# Nanobody substitutions against Ribonuclease P protein component 4

The target is Ribonuclease P protein component 4 from Candidatus Woesearchaeota.

Target sequence: MQIKGKRRHKRKPSKAVGNAKTLVSRLFSMADEANDRSLADRYVQIARKTAMKVKLKLDSCFKRRYCHNCHTYLRPSVNCRVRLRKNMVVYYCLDCKHFNRIGYKKKIQP

Starting nanobody, numbered sequentially: QVQLVESGGGLVQPGRSLRLSCAASGYSMSSHYAAWYRQAPGKQRELVASIYNKKGRYYADSVKGRFTISRDNGKNTVYLQMNSLKPEDTAVYYCNVAHLFYWGQGTQVTVSS

Here is the predicted structure of the unmutated complex.
Amino acid sequence: MQIKGKRRHKRKPSKAVGNAKTLVSRLFSMADEANDRSLADRYVQIARKTAMKVKLKLDSCFKRRYCHNCHTYLRPSVNCRVRLRKNMVVYYCLDCKHFNRIGYKKKIQP
Amino acid sequence: QVQLVESGGGLVQPGRSLRLSCAASGYSMSSHYAAWYRQAPGKQRELVASIYNKKGRYYADSVKGRFTISRDNGKNTVYLQMNSLKPEDTAVYYCNVAHLFYWGQGTQVTVSS
Repeated sequence: MQIKGKRRHKRKPSKAVGNAKTLVSRLFSMADEANDRSLADRYVQIARKTAMKVKLKLDSCFKRRYCHNCHTYLRPSVNCRVRLRKNMVVYYCLDCKHFNRIGYKKKIQP
Repeated sequence: QVQLVESGGGLVQPGRSLRLSCAASGYSMSSHYAAWYRQAPGKQRELVASIYNKKGRYYADSVKGRFTISRDNGKNTVYLQMNSLKPEDTAVYYCNVAHLFYWGQGTQVTVSS
């Protein structure tokens, strides 16, 4: 089954985008709460798909919660190691051995 | 706008206890990830304890059995109970939420014999 190309809505993006933002926030909250690792990962997948559907850019606070290579939900010291550097944060995913580097820029670091 | 305020640090003798508090505003701590990190002079900041989901707790090996992380959702606050303190626990302790995105200013803990 071929999927038709998505129609662009320049006129009423706020309702679809607003609904997507709410759902994404809830899905990341549910991922954080989940006891089952595969369930947390599923919530991340749904959140990413939801954002892509409406071309919503994920907030930085969500982007750093999952591995950008394998998309697993990251829990420091459980499935990833975290190193704080003066100018960046590095999450080393223990599942796929990927270094997720986030540049120092938005928030005042201690 | 998220703010985290740590309190409860101080100077204590070895073997004593301290309770650190981290009160949040602009961010809900309810069932969400929160963590305590510490940084000793000249060292990198390291994870001490974290609380995640309803029952998930993590403790660094050096503090297991001595430190307890907990939270009070009604007060939007996370605590670190530190018992049997040792000189090696001397550090600035930082509260962290949103996977290292939001940090408090830190509270100094000094354990001196």

All structures and binding changes here are computed predictions, with no measurement to confirm them.

## CDR3 and its neighbors

Would swapping the starting design for a candidate with Y to D at position 58, L to P at 100 and F to E at 101 improve predicted binding? No, it is a large setback. The starting binder rests Y58 on target S77, L100 on target V82, V89 and Y91, and F101 on target S60, C61 and R64. The candidate has no reliable pose. Proline may distort CDR3, though its effect is not isolated.

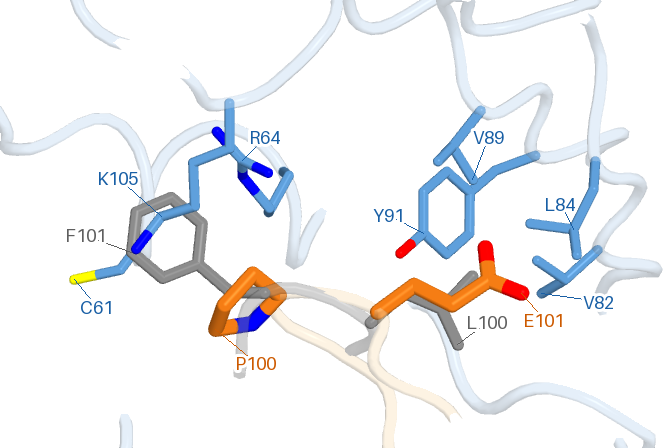
L to P at 100 and F to E at 101 near target R64, V89 and Y91, with old side chains gray, new ones orange and target residues blue. These views use one predicted model apiece and draw its polar contacts as dashes; the text counts only contacts that most of the models share.

If we make Y to L at position 33, F to Y at 101 and Y to W at 102, do we lose predicted affinity? Yes, it falls sharply. In the starting binder, Y33 in CDR1 lies against target P76 and hydrogen-bonds through its backbone to target D32, while Y102 has no steady partner. The candidate cannot be placed confidently, so the cause stays open.

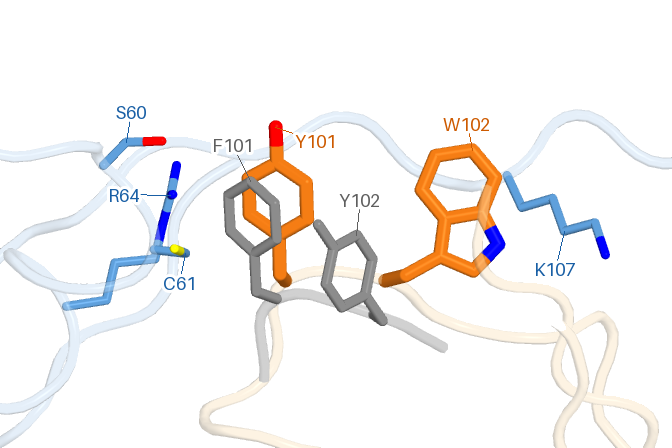
F to Y at 101 and Y to W at 102, with target S60, C61 and R64.

What do Y to F at position 33, Y to S at 58 and F to E at 101 do to predicted affinity? They raise it greatly, and this candidate becomes the current lead. Binder F33 keeps the tyrosine's contacts, and S58 in CDR2 adds a hydrogen bond to the backbone of target S77. Binder E101 trades aromatic packing for a salt bridge with target R64, while L100 exchanges target V82 and Y91 for L84 and Y104. Better polar pairing plausibly helps, but the substitutions share the credit.

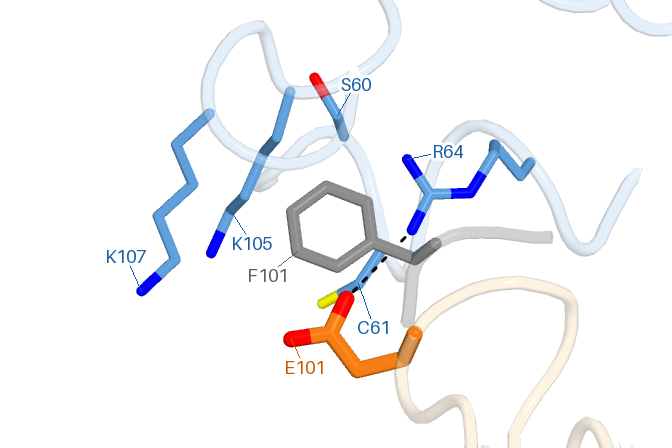
F to E at 101, with target S60, C61 and R64.

Would adopting Y to W at position 27 and L to V at 100 improve on the current lead's predicted binding? No, it is a major step back, with no dependable pose. Binder Y27 has no steady contact to lose, but L100 sits against target R64, L84, V89 and Y104. The shorter valine may fill this largely hydrophobic patch poorly.

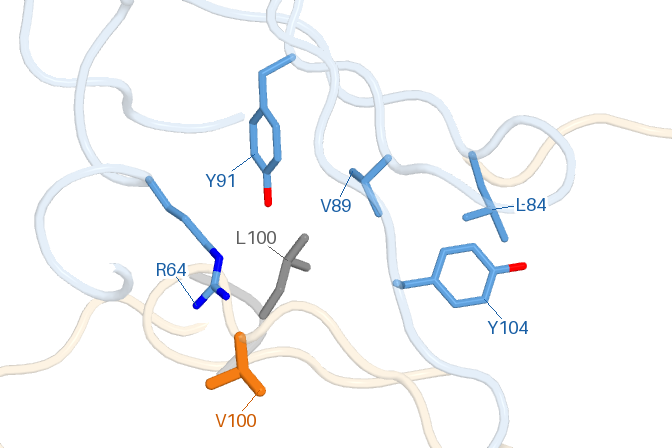
L to V at 100, with target L84, V89 and Y104.

If we make S to I at position 50 and E to F at 101, does predicted affinity drop? Yes, steeply, and the binder's position becomes uncertain. Isoleucine lacks the hydroxyl of binder S50, a CDR2 residue that hydrogen-bonds to the backbone of target P76. Phenylalanine cannot form the salt bridge with target R64. Either change could matter.

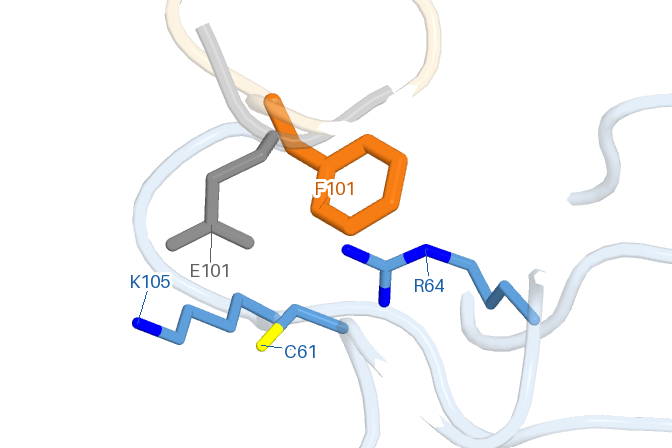
E to F at 101, overlaid on the earlier pose, with target C61 and R64.

## CDR1 and CDR2

What happens to predicted affinity with H to Y at position 32, F to K at 33 and K to H at 54? It is greatly reduced. In the current lead, H32 hydrogen-bonds to target E33, F33 covers target P76, and K54 only grazes target N35. No credible pose emerges, though a flexible, charged lysine seems a poor replacement for a ring against proline.

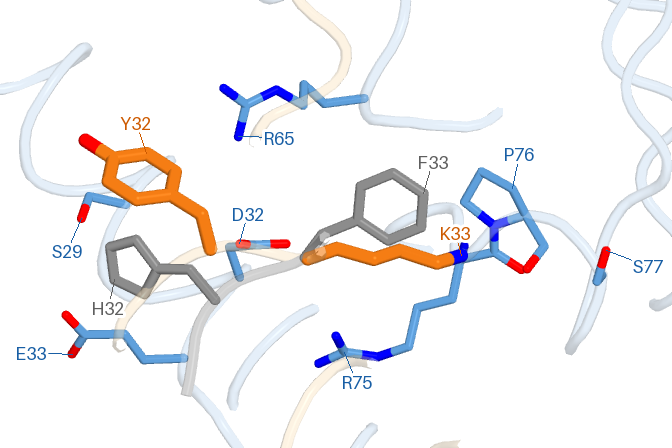
H to Y at 32 and F to K at 33, overlaid on the earlier pose, with target E33 and P76.

Would a candidate with F to H at position 33, N to R at 53 and S to I at 58 be a better predicted binder? No, it is far worse and has no settled pose. Histidine puts a more polar ring by target P76, arginine adds bulk where binder N53 meets target N35, and isoleucine removes the hydroxyl beside target S77. Their effects cannot be separated.

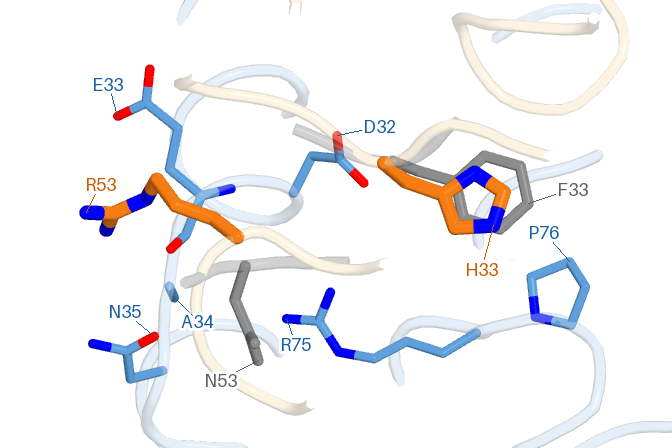
N to R at 53 and F to H at 33, overlaid on the earlier pose, with target N35 and P76.

Do we lose predicted affinity by making S to L at position 31 and F to I at 33? Yes, a great deal. Binder S31 brushes target D32 and E33, whereas L31 finds no steady partner. Binder I33 still touches target P76 but loses the backbone hydrogen bond to target D32, suggesting that hydrophobicity alone is not enough here.

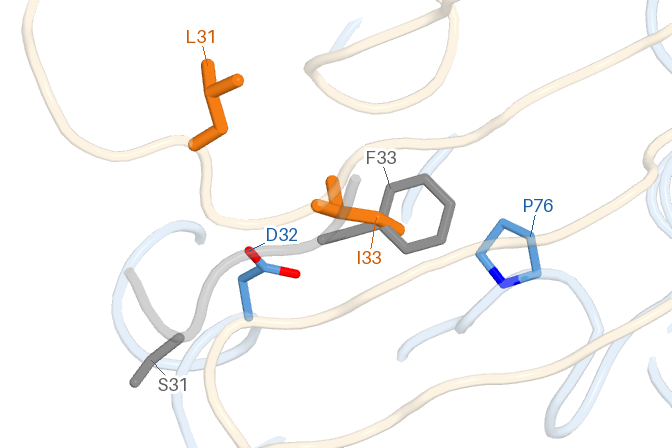
F to I at 33 and S to L at 31, with target D32 and P76.

How do F to Y at position 33 and N to G at 53 affect predicted affinity? They raise it, and this candidate becomes the current lead, retaining S58 and E101. The restored tyrosine keeps the phenylalanine's contacts, adds packing on target R75 and hydrogen-bonds to the backbone of target P76. Glycine only skims target N35, where asparagine packed. Binder S50 also gains a hydrogen bond to target S77, and framework Y37 reaches target V82. The tyrosine hydroxyl may help, or glycine may let CDR2 settle.

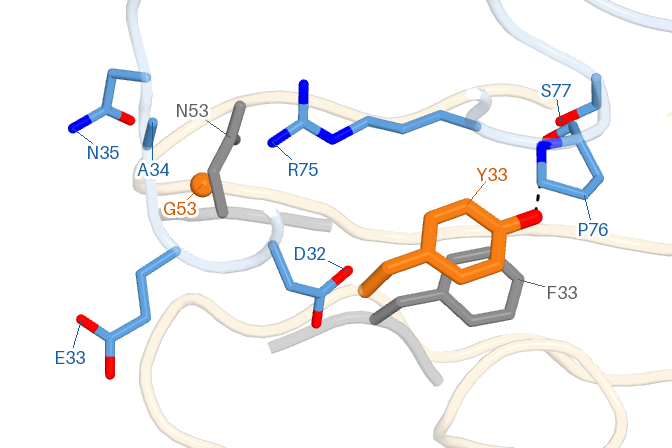
F to Y at 33 and N to G at 53, with target N35, R75 and P76.

## Around target R64 and Y104

Would replacing the current lead with a candidate carrying H to Y at position 99 and E to W at 101 improve predicted binding? No, it is a large setback. Binder Y99 keeps histidine's contacts with target R65, Y73 and L74 and reaches P76, but loses the backbone hydrogen bond to target R64. Binder W101 merely packs on that arginine, whereas E101 forms salt bridges with it and target K106. Binder H32 also loses its hydrogen bond to target E33. Extra aromatic surface apparently cannot replace these polar contacts.

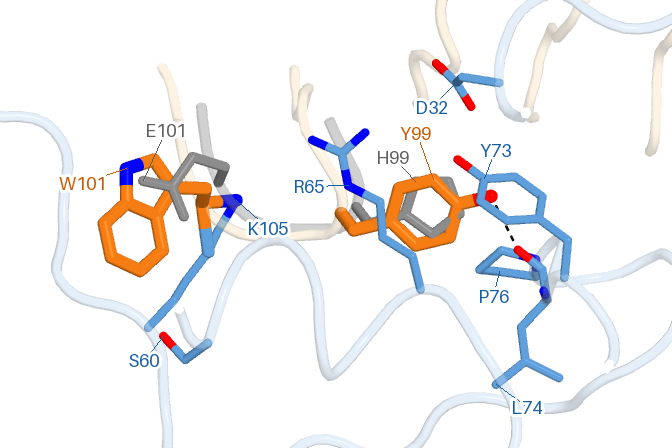
H to Y at 99 and E to W at 101, with target R65, Y73 and L74.

If we make S to R at position 30, S to Y at 58 and L to G at 100, does predicted affinity suffer? Yes, severely, and no pose is trustworthy. Binder S30 hardly meets the target, but S58 hydrogen-bonds to both the side chain and backbone of target S77. Glycine removes the side chain resting on target L84, V89 and Y104. These latter changes seem the likelier causes.

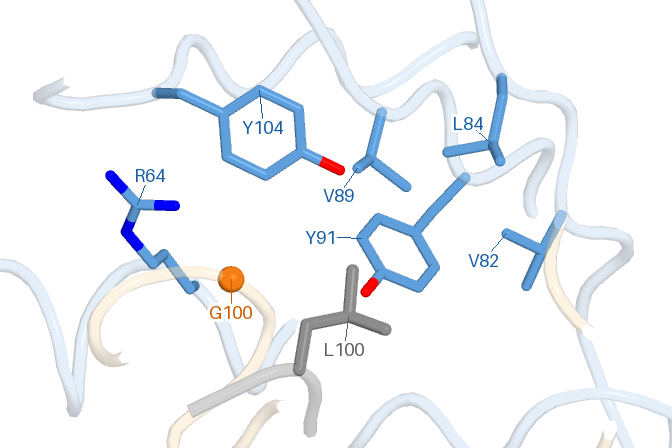
L to G at 100, with target L84, V89 and Y104.

What do H to N at position 32, H to Y at 99 and L to G at 100 do to predicted affinity? They reduce it greatly. The pose shifts, and binder N32 lacks histidine's hydrogen bonds to target D32 and E33. Binder Y99 finds target P76 and Y91, but G100 only brushes leucine's patch, and Y33 loses its hydrogen bond to target P76. CDR1 and CDR3 both appear to loosen.

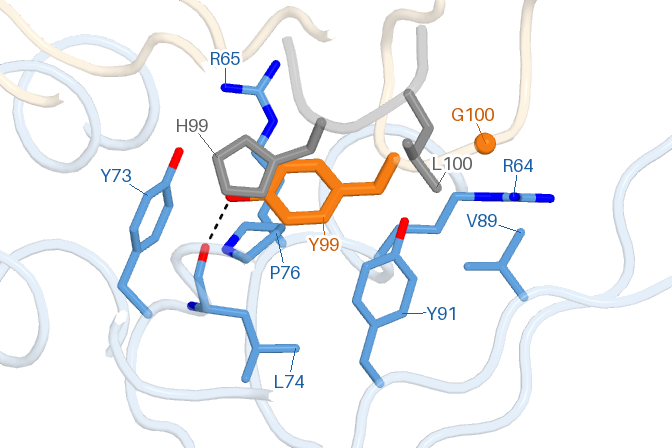
H to Y at 99 and L to G at 100, with target R64, V89 and Y91.

## The target's 75–78 loop and nearby strands

Would taking S to F at position 31 and Y to I at 52 improve predicted binding? No, it is much worse, with no convincing pose. Binder Y52 lies against target R75 and V78, and isoleucine may be unable to span both. Phenylalanine could also crowd target D32 and E33, which binder S31 only grazes.

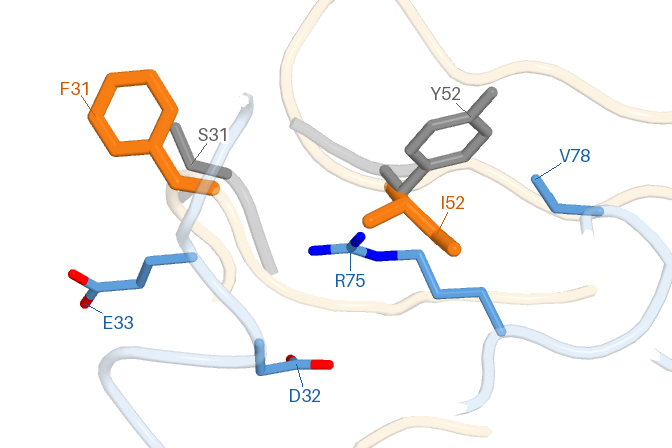
Y to I at 52 and S to F at 31, overlaid on the earlier pose, with target E33, R75 and V78.

If we make Y to F at position 27, Y to D at 33 and E to V at 101, do we give up predicted affinity? Yes, heavily, and the pose is unresolved. Binder Y27 is peripheral. Aspartate, however, replaces the ring on target R75 and P76 with a negative charge near target D32, and valine cannot form the glutamate's salt bridges. Both probably cost binding.

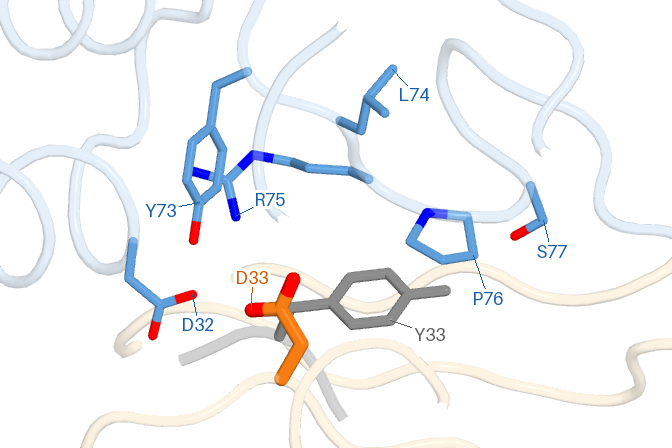
Y to D at 33, with target D32, R75 and P76.

What becomes of predicted affinity with Y to L at position 33, Y to L at 52 and L to P at 100? It drops sharply, leaving no reliable pose. Both binder rings that meet target R75 are gone. Proline also lacks leucine's reach and backbone NH, which may disturb packing and hydrogen bonding with target Y104.

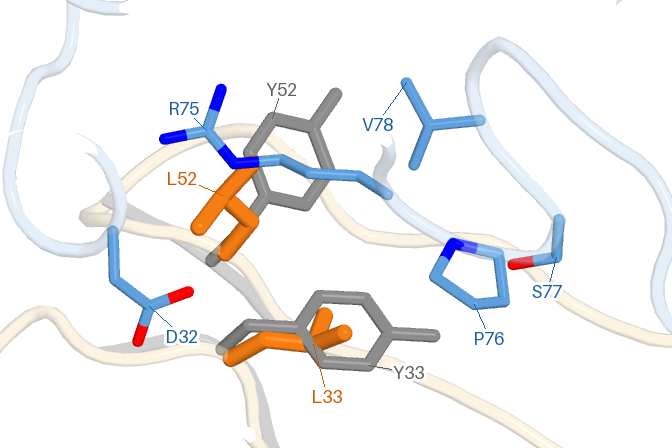
Y to L at 33 and at 52, overlaid on the earlier pose, with target R75, P76 and V78.

Would swapping the current lead for a candidate with K to N at position 54 and L to W at 100 improve predicted binding? No, it is a setback. Binder N54 keeps the backbone hydrogen bond to target N35 and adds another. Binder W100 keeps target V89 and reaches L74, P76, V82, Y91 and I102, but stops packing on L84 and Y104. Binder H32 loses its hydrogen bond to target D32, and Y37 leaves target V82. The contacts do not clearly explain the loss, although tryptophan's bulk may displace its neighbors.

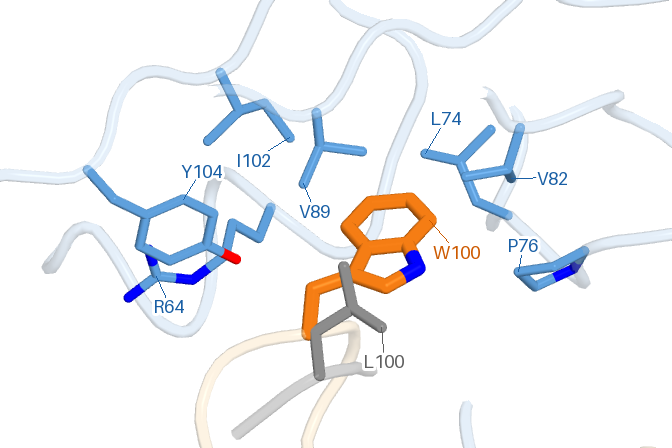
L to W at 100, with target L74, V82, V89 and Y104.

## What the target wants

The best design carries N to G at position 53, Y to S at 58 and F to E at 101, with tyrosine back at 33. It is predicted to bind far better than the starting design, through a confidently modelled interface.

Final sequence: QVQLVESGGGLVQPGRSLRLSCAASGYSMSSHYAAWYRQAPGKQRELVASIYGKKGRSYADSVKGRFTISRDNGKNTVYLQMNSLKPEDTAVYYCNVAHLEYWGQGTQVTVSS

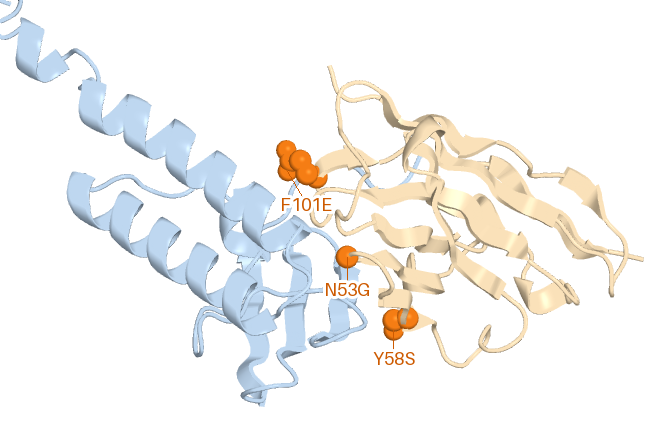
The final complex, with the target pale blue, the binder pale orange and side chains that differ from the start as orange spheres.

In CDR3, the predictions favor histidine at 99 against target R65, Y73 and L74, leucine at 100 on target L84, V89 and Y104, and glutamate at 101 paired with target R64 and K106. In CDR1, they favor histidine at 32 beside target D32 and E33, and tyrosine or phenylalanine at 33 over target P76. CDR2 does best with tyrosine at 52 on target R75 and V78, glycine at 53, and small hydroxyl side chains at 50 and 58 beside target S77. Framework Y37, R45 and W103 close around target L84.

The predictions disfavor aliphatic or charged residues at binder position 33, resizing L100, adding bulk at 31 or 99, and giving up the charge at 101. Every candidate combines substitutions, so each single-position preference remains an inference.